Target: GH16 domain-containing protein from Agaricomycetes incertae sedis, possibly one domain of a longer protein: MKKPGGPIITKHGVNDKVASGATINSTFTLLYGRVTVALSGPPVHGAVTAAVLIADQHDEIDIELVGGDPTHWQTNVYGPSSPDSKPLWGVFGGIQDYLNNGSLEDIHDYTIDWNDERIIWSVDGVDVRTVQKGQTLKDGALHFPSHPTRIQIGIWDASSPAGTAQWAKGPIDWASAPSTMSATFKSVKVECPY
Starting design, a nanobody: QVQLVESGGGLVQPGGSLRLSCAASGFTFRYYGMNWYRQVPGQGLEWVTSITDEGTIIYADSVKGRFTVSRDNPKSTVSLQMNSLKPEDTGVYYCMADPGPSVLRHHWGQGTQVTVSS

The two are predicted to dock like this:
């Protein structure tokens, strides 16, 4: 991810120029299974590195590296709601520690272990969070992922809009940030239950 | 299926006006922040303006005083009134729906071309 060309104006916590990120997607889908991604991201405010399982129906299971909070990583889960309902983004979110004072700037193994009853996230082989299907019950519906997903991995400039920048502890301060920053994607391991 | 469809682009002379519209479907529009971005040739995306689900409006300095964003929740539309257009405003204009704090769940339209030329 490279610094945008020209002057970058920051107002109301937002940059007016957006750096081009990079995204890769699997050519296949999985319904349930265990996915391990070896990943690192830049420890830069407003830079976000993520590995996600995402469905066409909007089911989502997240590993998110918010560069402005480099000693933590984030987990999230979203199941579809009725089209007429408020989307529950972030409602089932979590913040996780690394082992032994780790940082997102080093390569770690991040695991999503997903079946029809629960999702388990692990870092470096240690389980750190479990979400049971029943814990996703809200407003009379389960919000637990149940559709085939693709694996998506990428790095993004989260310097706009204002809500995104606030969550990412951004915008990116290009006066102090490296002009080029990188995420490293080392490997993906997929273990399907079927 | 989530869809955002921009319209109202075209060729206009400097100092002219255009009104862009973005029609949304497949989600509950009133819960989403709506945003306009533009792709300028040879540059990355530029944020133009945001209107939150609560009606708070923010403009980029380059368009403040010339552009006006509005939303019509019953019609699931967001509009951009562009006045005093300059050649520098030339680009592809995208609307984007933001459901909250996550860069991964932004919904993008296909874009509409705006050309400001003599």
């Amino acid at each position: 991810m490279k610094k945008p060309g020209g002057p970058i104006i920051t107002k109301h916590g937002v940059n007016d120029k957006v750096a081009s990120g990079a995204t890769i997607n699997s050519t296949f889908t999985l319904l349930y299974g265990r996915v391990t991604v070896a990943l690192s991201g830049p420890p830069v405010h407003g830079a976000v590195t993520a590995a996600v399982l995402i469905a066409d129906q909007h089911d989502e299971i997240d590993i998110e590296l918010v560069g402005g909070d480099p000693t933590h990583w984030q987990t999230n889960v979203y199941g579809p709601s009725s089209p007429d309902s408020k989307p529950l983004w972030g409602v089932f979110g979590g913040i996780q520690d690394y082992l032994n004072n780790g940082s997102l700037e080093d390569i770690h193994d991040y695991t999503i272990d997903w079946n029809d009853e629960r999702i388990i996230w692990s870092v470096d082989g240690v389980d750190v969070r479990t979400v049971q299907k029943g814990q996703t019950l809200k407003d009379g519906a389960l919000h637990f992922p149940s559709h085939p997903t693709r694996i998506q991995i990428g790095i993004w400039d989260a310097s706009s809009p204002a809500g995104t920048a606030q969550w990412a502890k951004g915008p990116i301060d290009w006066a102090s940030a490296p002009s080029t920053m990188s995420a490293t994607f080392k490997s993906v391991k997929v273990e399907c239950p079927y | 299926q989530v869809q955002l469809v921009e319209s109202g682009g075209g060729l206009v002379q400097p100092g002219g006006s255009l009104r862009l519209s973005c029609a949304a479907s497949g989600f509950t529009f009133r819960y989403y922040g709506m945003n306009w971005y533009r792709q300028v040739p040879g540059q990355g995306l530029e944020w133009v303006t945001s209107i939150t689900d609560e009606g708070t409006i923010i403009y980029a300095d380059s368009v403040k005083g010339r552009f006006t964003v509005s939303r019509d929740n019953p019609k699931s539309t967001v509009s951009l009134q562009m006045n005093s257009l300059k050649p520098e405003d030339t680009g592809v204009y995208y609307c984007m729906a933001d459901p909250g704090p996550s860069v991964l769940r932004h919904h993008w339209g296909q874009g509409t071309q705006v050309t400001v030329s003599s």
The structures and outcomes described here were all computed by models, and no experiment has tested them.

The first variant combined two substitutions, Y to N at position 31 and D to L at position 98, counting straight along the chain. Together they were predicted to weaken binding greatly, so the starting design remained the running best. Y31, in the first binding loop (CDR1), had lain against S85, K86 and P87 of the target, while D98, in the third loop (CDR3), had rested on the target's P161. With both changed, the model could no longer place the nanobody with confidence. N is smaller than Y and has no aromatic ring, which may have cost contact with P87, but the pair leaves the two effects unseparated.

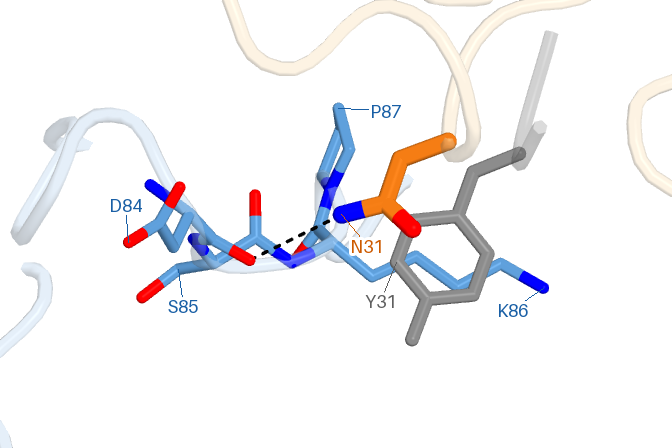
Y to N at position 31 (old side chain gray, new one orange), with target residues D84, S85, K86 and P87 in blue. Each close-up shows one of several predicted models, with close polar atoms joined by dashes; some don't hold up in repeat predictions, and the text doesn't count them.

The next variant carried Y to R at position 32, in CDR1, and H to S at position 106, in CDR3. It was predicted to be strongly deleterious, and neither substitution was kept. In the running best, Y32 sat against the target's P87, and H106 came only lightly near S160, P161 and T164. The variant had no reliable predicted placement. Exchanging a flat aromatic ring for a flexible charged chain plausibly suited the proline poorly; the part played by S106 could not be read from this pair.

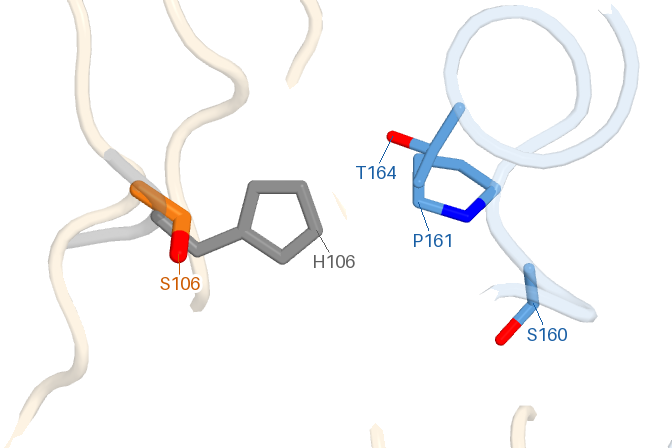
H to S at position 106, laid onto the earlier design's pose, near target residues S160, P161 and T164.

Position 31 was then changed from Y to V, together with S to H at position 102 in CDR3. Predicted affinity fell sharply, and the running best stood. Y31 had covered the target's S85, K86 and P87, whereas S102 had made only slight contact with E64 and W167. No trustworthy arrangement was predicted for the variant. V is nonpolar but much smaller than Y and not aromatic, so it probably could not cover the same surface. H102 added bulk beside W167, though its separate effect is unknown.

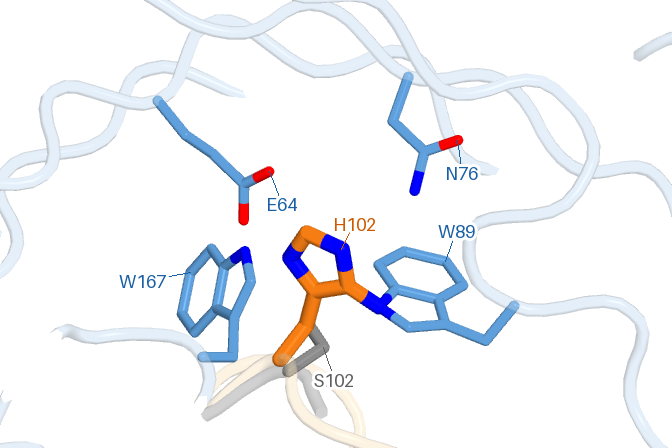
S to H at position 102, with target residues E64, N76, W89 and W167.

Another variant paired Y to G at position 31 with H to Y at position 107, near the end of CDR3. The pair was computed to be highly unfavorable, so both original residues were retained. G has no side chain with which to replace the contacts Y31 had made with the target's S85, K86 and P87. H107 had only grazed the target's H58. The predicted complex lost its definition, and the missing aromatic side chain at position 31 is a likely contributor, though Y107 may have added to the harm.

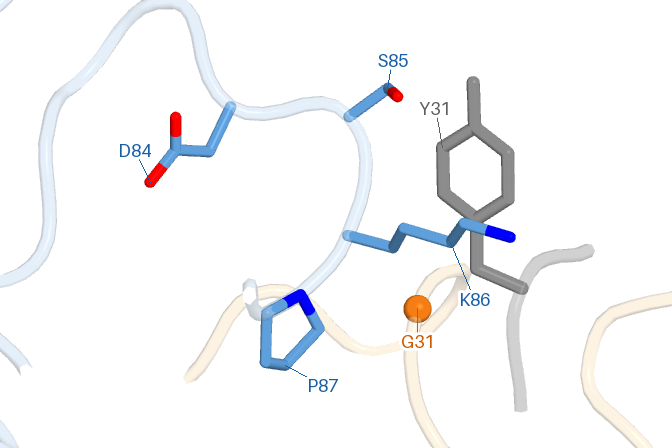
Y to G at position 31, with target residues D84, S85, K86 and P87.

A single substitution followed: N to Y at position 35, in CDR1. It was predicted to be very harmful, and N35 stayed in the running best. N35 had packed against P161 of the target. Once it was Y, the model found no dependable placement for the nanobody. As this was the only change, the predicted loss belongs to it. Y is considerably larger than N, so the likeliest reason is that its bulk did not fit where the smaller side chain had met P161.

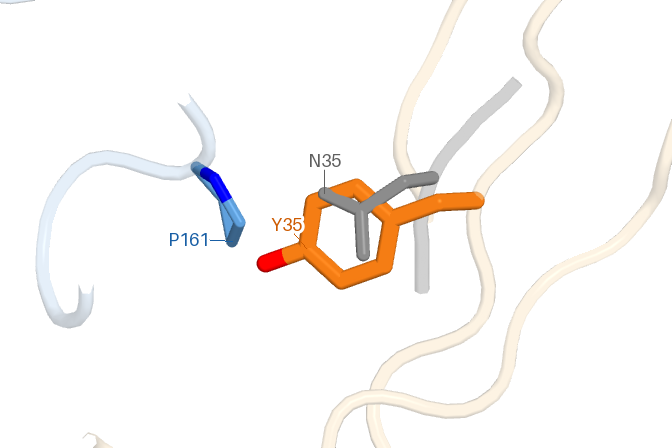
N to Y at position 35, with target residue P161.

Y to R at position 32 was next modelled by itself. Predicted binding was again much weaker, and the running best did not change. Y32 had offered its ring to the target's P87; with R there, the predicted interface was no longer defined. This variant showed that R32 was enough to cause a large predicted loss without any change at position 106. The simplest inference is that P87 favored an aromatic partner over a long, positively charged one.

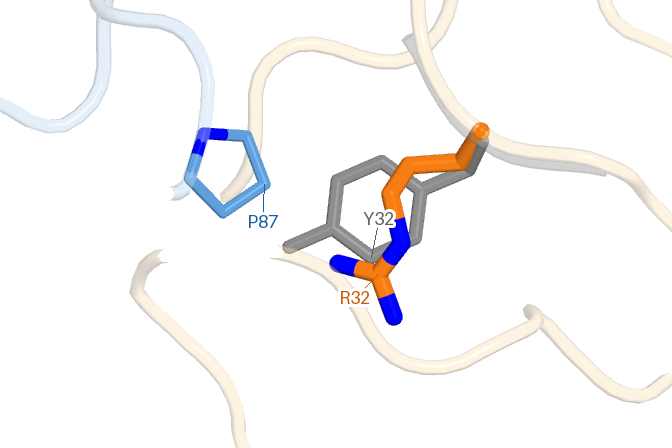
Y to R at position 32, laid onto the earlier design's pose, with target residue P87.

The following variant had Y to T at position 31 and G to Q at position 100, in CDR3. The two were predicted to be severely deleterious together, and neither was carried forward. Y31 had covered the target's S85, K86 and P87, and G100 had lightly approached T164. The model lost confidence in how the chains met. T is too small to replace the aromatic surface of Y, which may explain part of the drop; the longer Q side chain could also have disturbed CDR3, but the pair does not show whether it did.

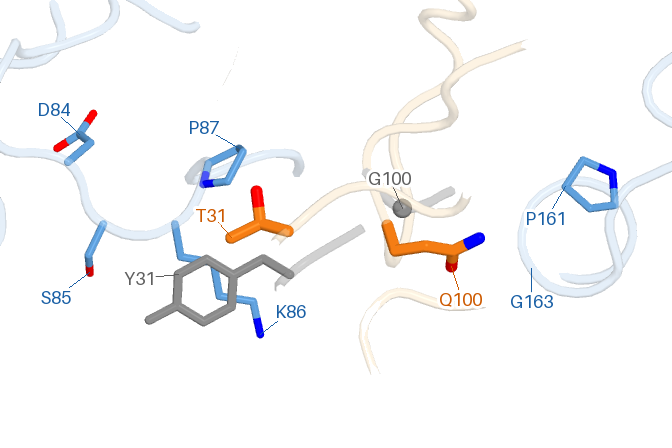
Y to T at position 31 and G to Q at position 100, with target residues D84, S85, K86, P87, P161 and G163.

Two neighbors in CDR1 then changed at once: Y to N at position 31 and Y to P at position 32. This variant was computed to be far less favorable than the running best, which was left as it was. The original pair had worked side by side, Y31 on the target's S85, K86 and P87, and Y32 on P87. Neither replacement was given a reliable position. Both aromatic rings were gone, which probably stripped P87 of much of its cover, though the share owed to each substitution remained open.

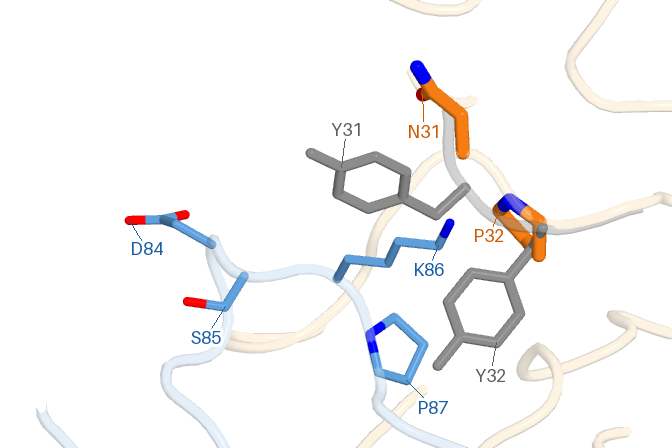
Y to N at position 31 and Y to P at position 32, laid onto the earlier design's pose, with target residues D84, S85, K86 and P87.

D to T at position 98, in CDR3, was tried alone. It was predicted to strengthen binding, and T98 entered the running best. D98 had rested on the target's P161, yet T98 made no lasting contact of its own. The gains appeared nearby: P99 now packed on P87, the backbone of P101 hydrogen-bonded to T164, and S102 hydrogen-bonded to E64. Y37 lost its contact with V18, and R105 its contact with I54. The benefit therefore seems indirect, coming from how the rest of CDR3 settled.

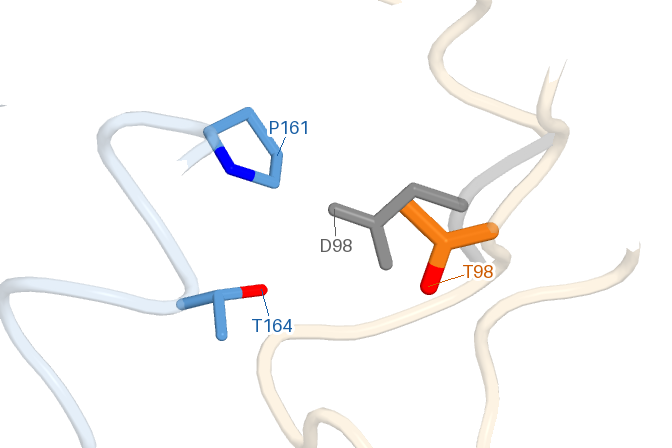
D to T at position 98, with target residues P161 and T164.

On that new background, a variant combined Y to K at position 32 with P to S at position 101. Predicted affinity dropped steeply, and the running best kept Y32 and P101. Y32 had packed on the target's P87. P101, in CDR3, had lain against W89 and W167 while its backbone hydrogen-bonded to T164. The variant had no well-defined predicted pose. K, like R, lacks an aromatic ring for P87, and S offers less nonpolar surface to the two tryptophans; either loss could have mattered.

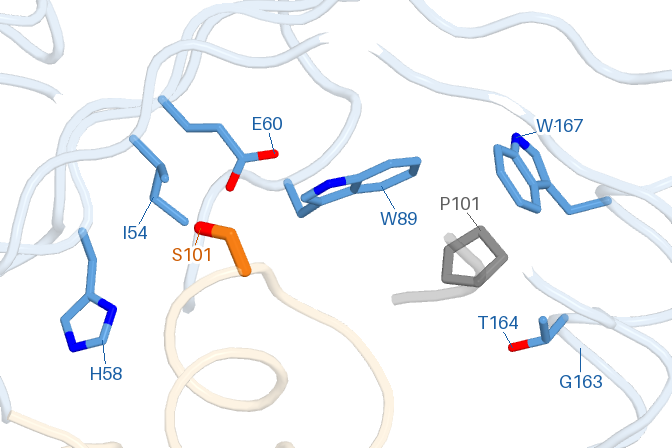
P to S at position 101, laid onto the earlier design's pose, with target residues I54, H58, E60, W89, G163, T164 and W167.

I to T at position 58, in CDR2, was then joined with V to P at position 103, in CDR3. The combination was predicted to be beneficial, and both substitutions were carried forward. I58 had only brushed the target's A162, and T58 made no steady contact, so little was given up there. P103 kept the surroundings of V103: V48, W156, A158, T164 and W167. Elsewhere, R105 gained a salt bridge with D62, an attraction of opposite charges that may have helped. The gain cannot be assigned to either substitution.

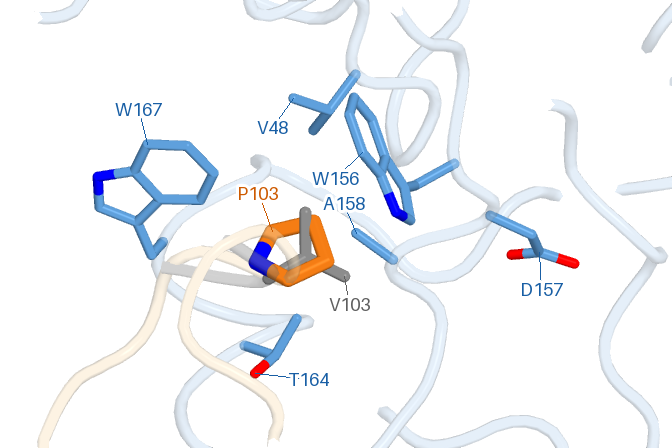
V to P at position 103, with target residues V48, W156, D157, A158, T164 and W167.

The next pair was Y to F at position 31 and N to V at position 35, both in CDR1. It was predicted to weaken binding, and the running best retained Y31 and N35. F31 still packed on the target's S85, K86 and P87 and also reached D84, while V35 still packed on P161. These contacts do not explain the decline. Each substitution removed a polar group, which might have mattered, but nothing in the modelled contacts confirms it.

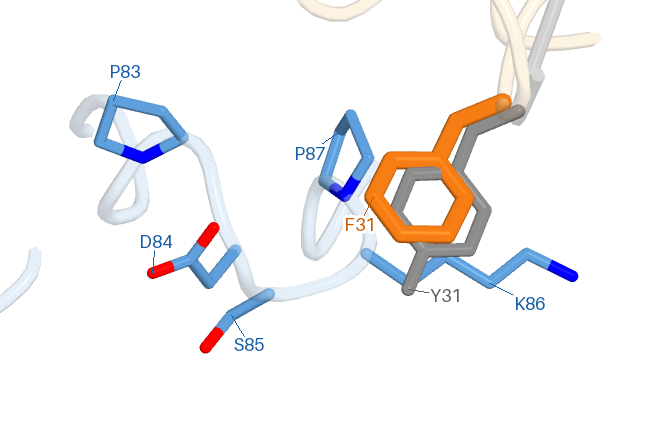
Y to F at position 31, with target residues P83, D84, S85, K86 and P87.

Another pair joined Y to S at position 31 with P to I at position 99, in CDR3. It was computed to be unfavorable and was not adopted. S31 lost the contacts that Y31 had made with the target's S85, K86 and P87, whereas I99 stayed against P87 as P99 had. The small S side chain probably left that surface exposed, which makes position 31 the more visible source of the loss. Even so, I99 was not tested separately and cannot be cleared.

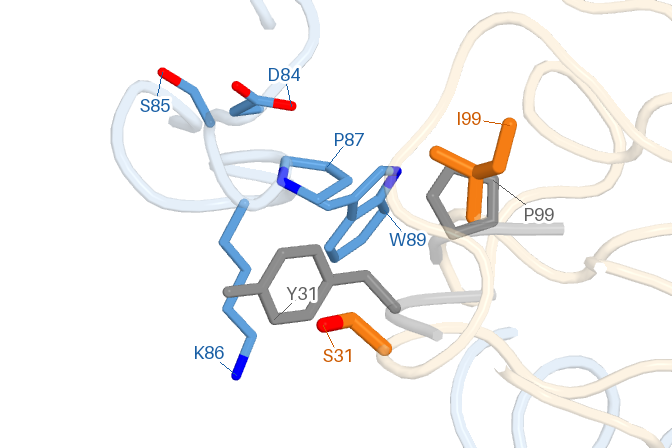
Y to S at position 31 and P to I at position 99, with target residues D84, S85, K86, P87 and W89.

Two adjacent CDR3 positions changed next: T to D at position 98, restoring the starting residue, and P to S at position 99. Predicted binding improved, and both became part of the running best. D98 only skimmed the target's P161, and S99 held the contact with P87. Farther away, T28 gained a backbone-to-backbone hydrogen bond with P83, Y37 returned to V18, and R105 packed on Y78 but lost its salt bridge with D62. The improvement may reflect this wider resettling; it cannot be credited to D98 or S99 individually.

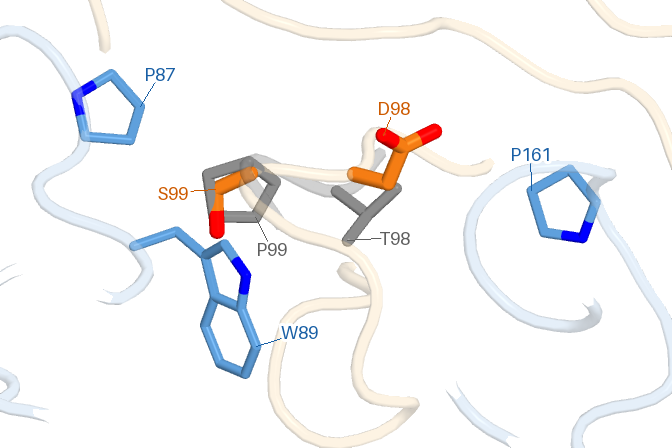
T to D at position 98 and P to S at position 99, with target residues P87, W89 and P161.

R to P at position 105, in CDR3, was modelled alone. It was predicted to be profoundly harmful, and R105 was kept. That arginine had formed a salt bridge with the target's E60 and packed on Y78 and W89. With P105, the predicted binding arrangement fell apart. P carries no charge to pair with E60 and is much shorter than R, so losing the salt bridge and the reach across the aromatic residues is the probable cause.

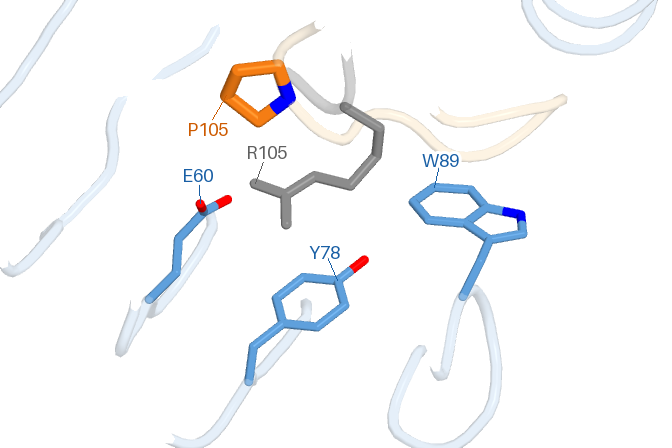
R to P at position 105, laid onto the earlier design's pose, with target residues E60, Y78 and W89.

The overall best was the variant with D98 and S99, which also carried T58 and P103. It was predicted to bind far better than the starting design, from which it differs at positions 58, 99 and 103: QVQLVESGGGLVQPGGSLRLSCAASGFTFRYYGMNWYRQVPGQGLEWVTSITDEGTITYADSVKGRFTVSRDNPKSTVSLQMNSLKPEDTGVYYCMADSGPSPLRHHWGQGTQVTVSS

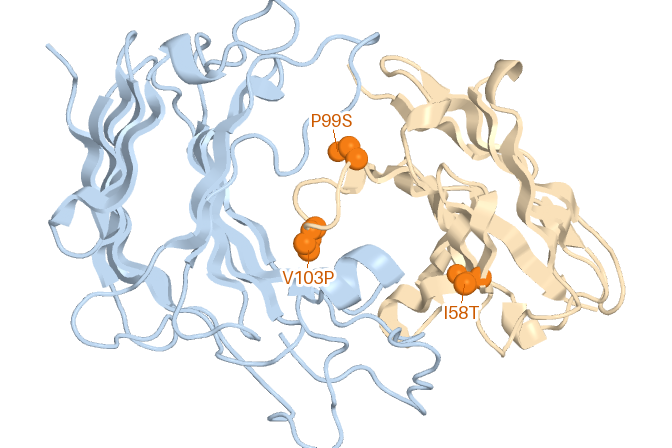
The whole final complex, target pale blue and nanobody pale orange, with the side chains that differ from the start as orange spheres.

For this target, the predictions favor aromatic side chains at positions 31 and 32, facing S85, K86 and P87. At position 32, R alone was strongly unfavorable, and K and P fared no better in combinations. At position 31, every replacement came in a losing pair, even F, which kept the contacts; Y is the safest choice, but its separate contribution was never isolated. Position 35 should stay compact beside P161: Y was clearly too costly, while V remains uncertain because it was tried only with F31.

In CDR3, R105 is the clearest requirement, a long, positively charged side chain for E60 that also lies along Y78 and W89. P101 suits the surface of W89 and W167, though S was tested there only alongside K32. P103 fits among V48, W156, A158, T164 and W167, and S99 is compatible with P87, but each arrived with a partner. Position 98 depends on its surroundings: T helped on the starting background, and D returned in a better design once S99 was present.

The framework also carries much of the modelled interface and was never varied. Y37 and L45 meet V18, W47 covers V14, D16 and S160, E46 pairs with K17, and D61 pairs with K11. Keeping these residues is the cautious course. What the predictions advise against most firmly is replacing Y32 with R, enlarging position 35 to Y, or removing the positive charge at position 105.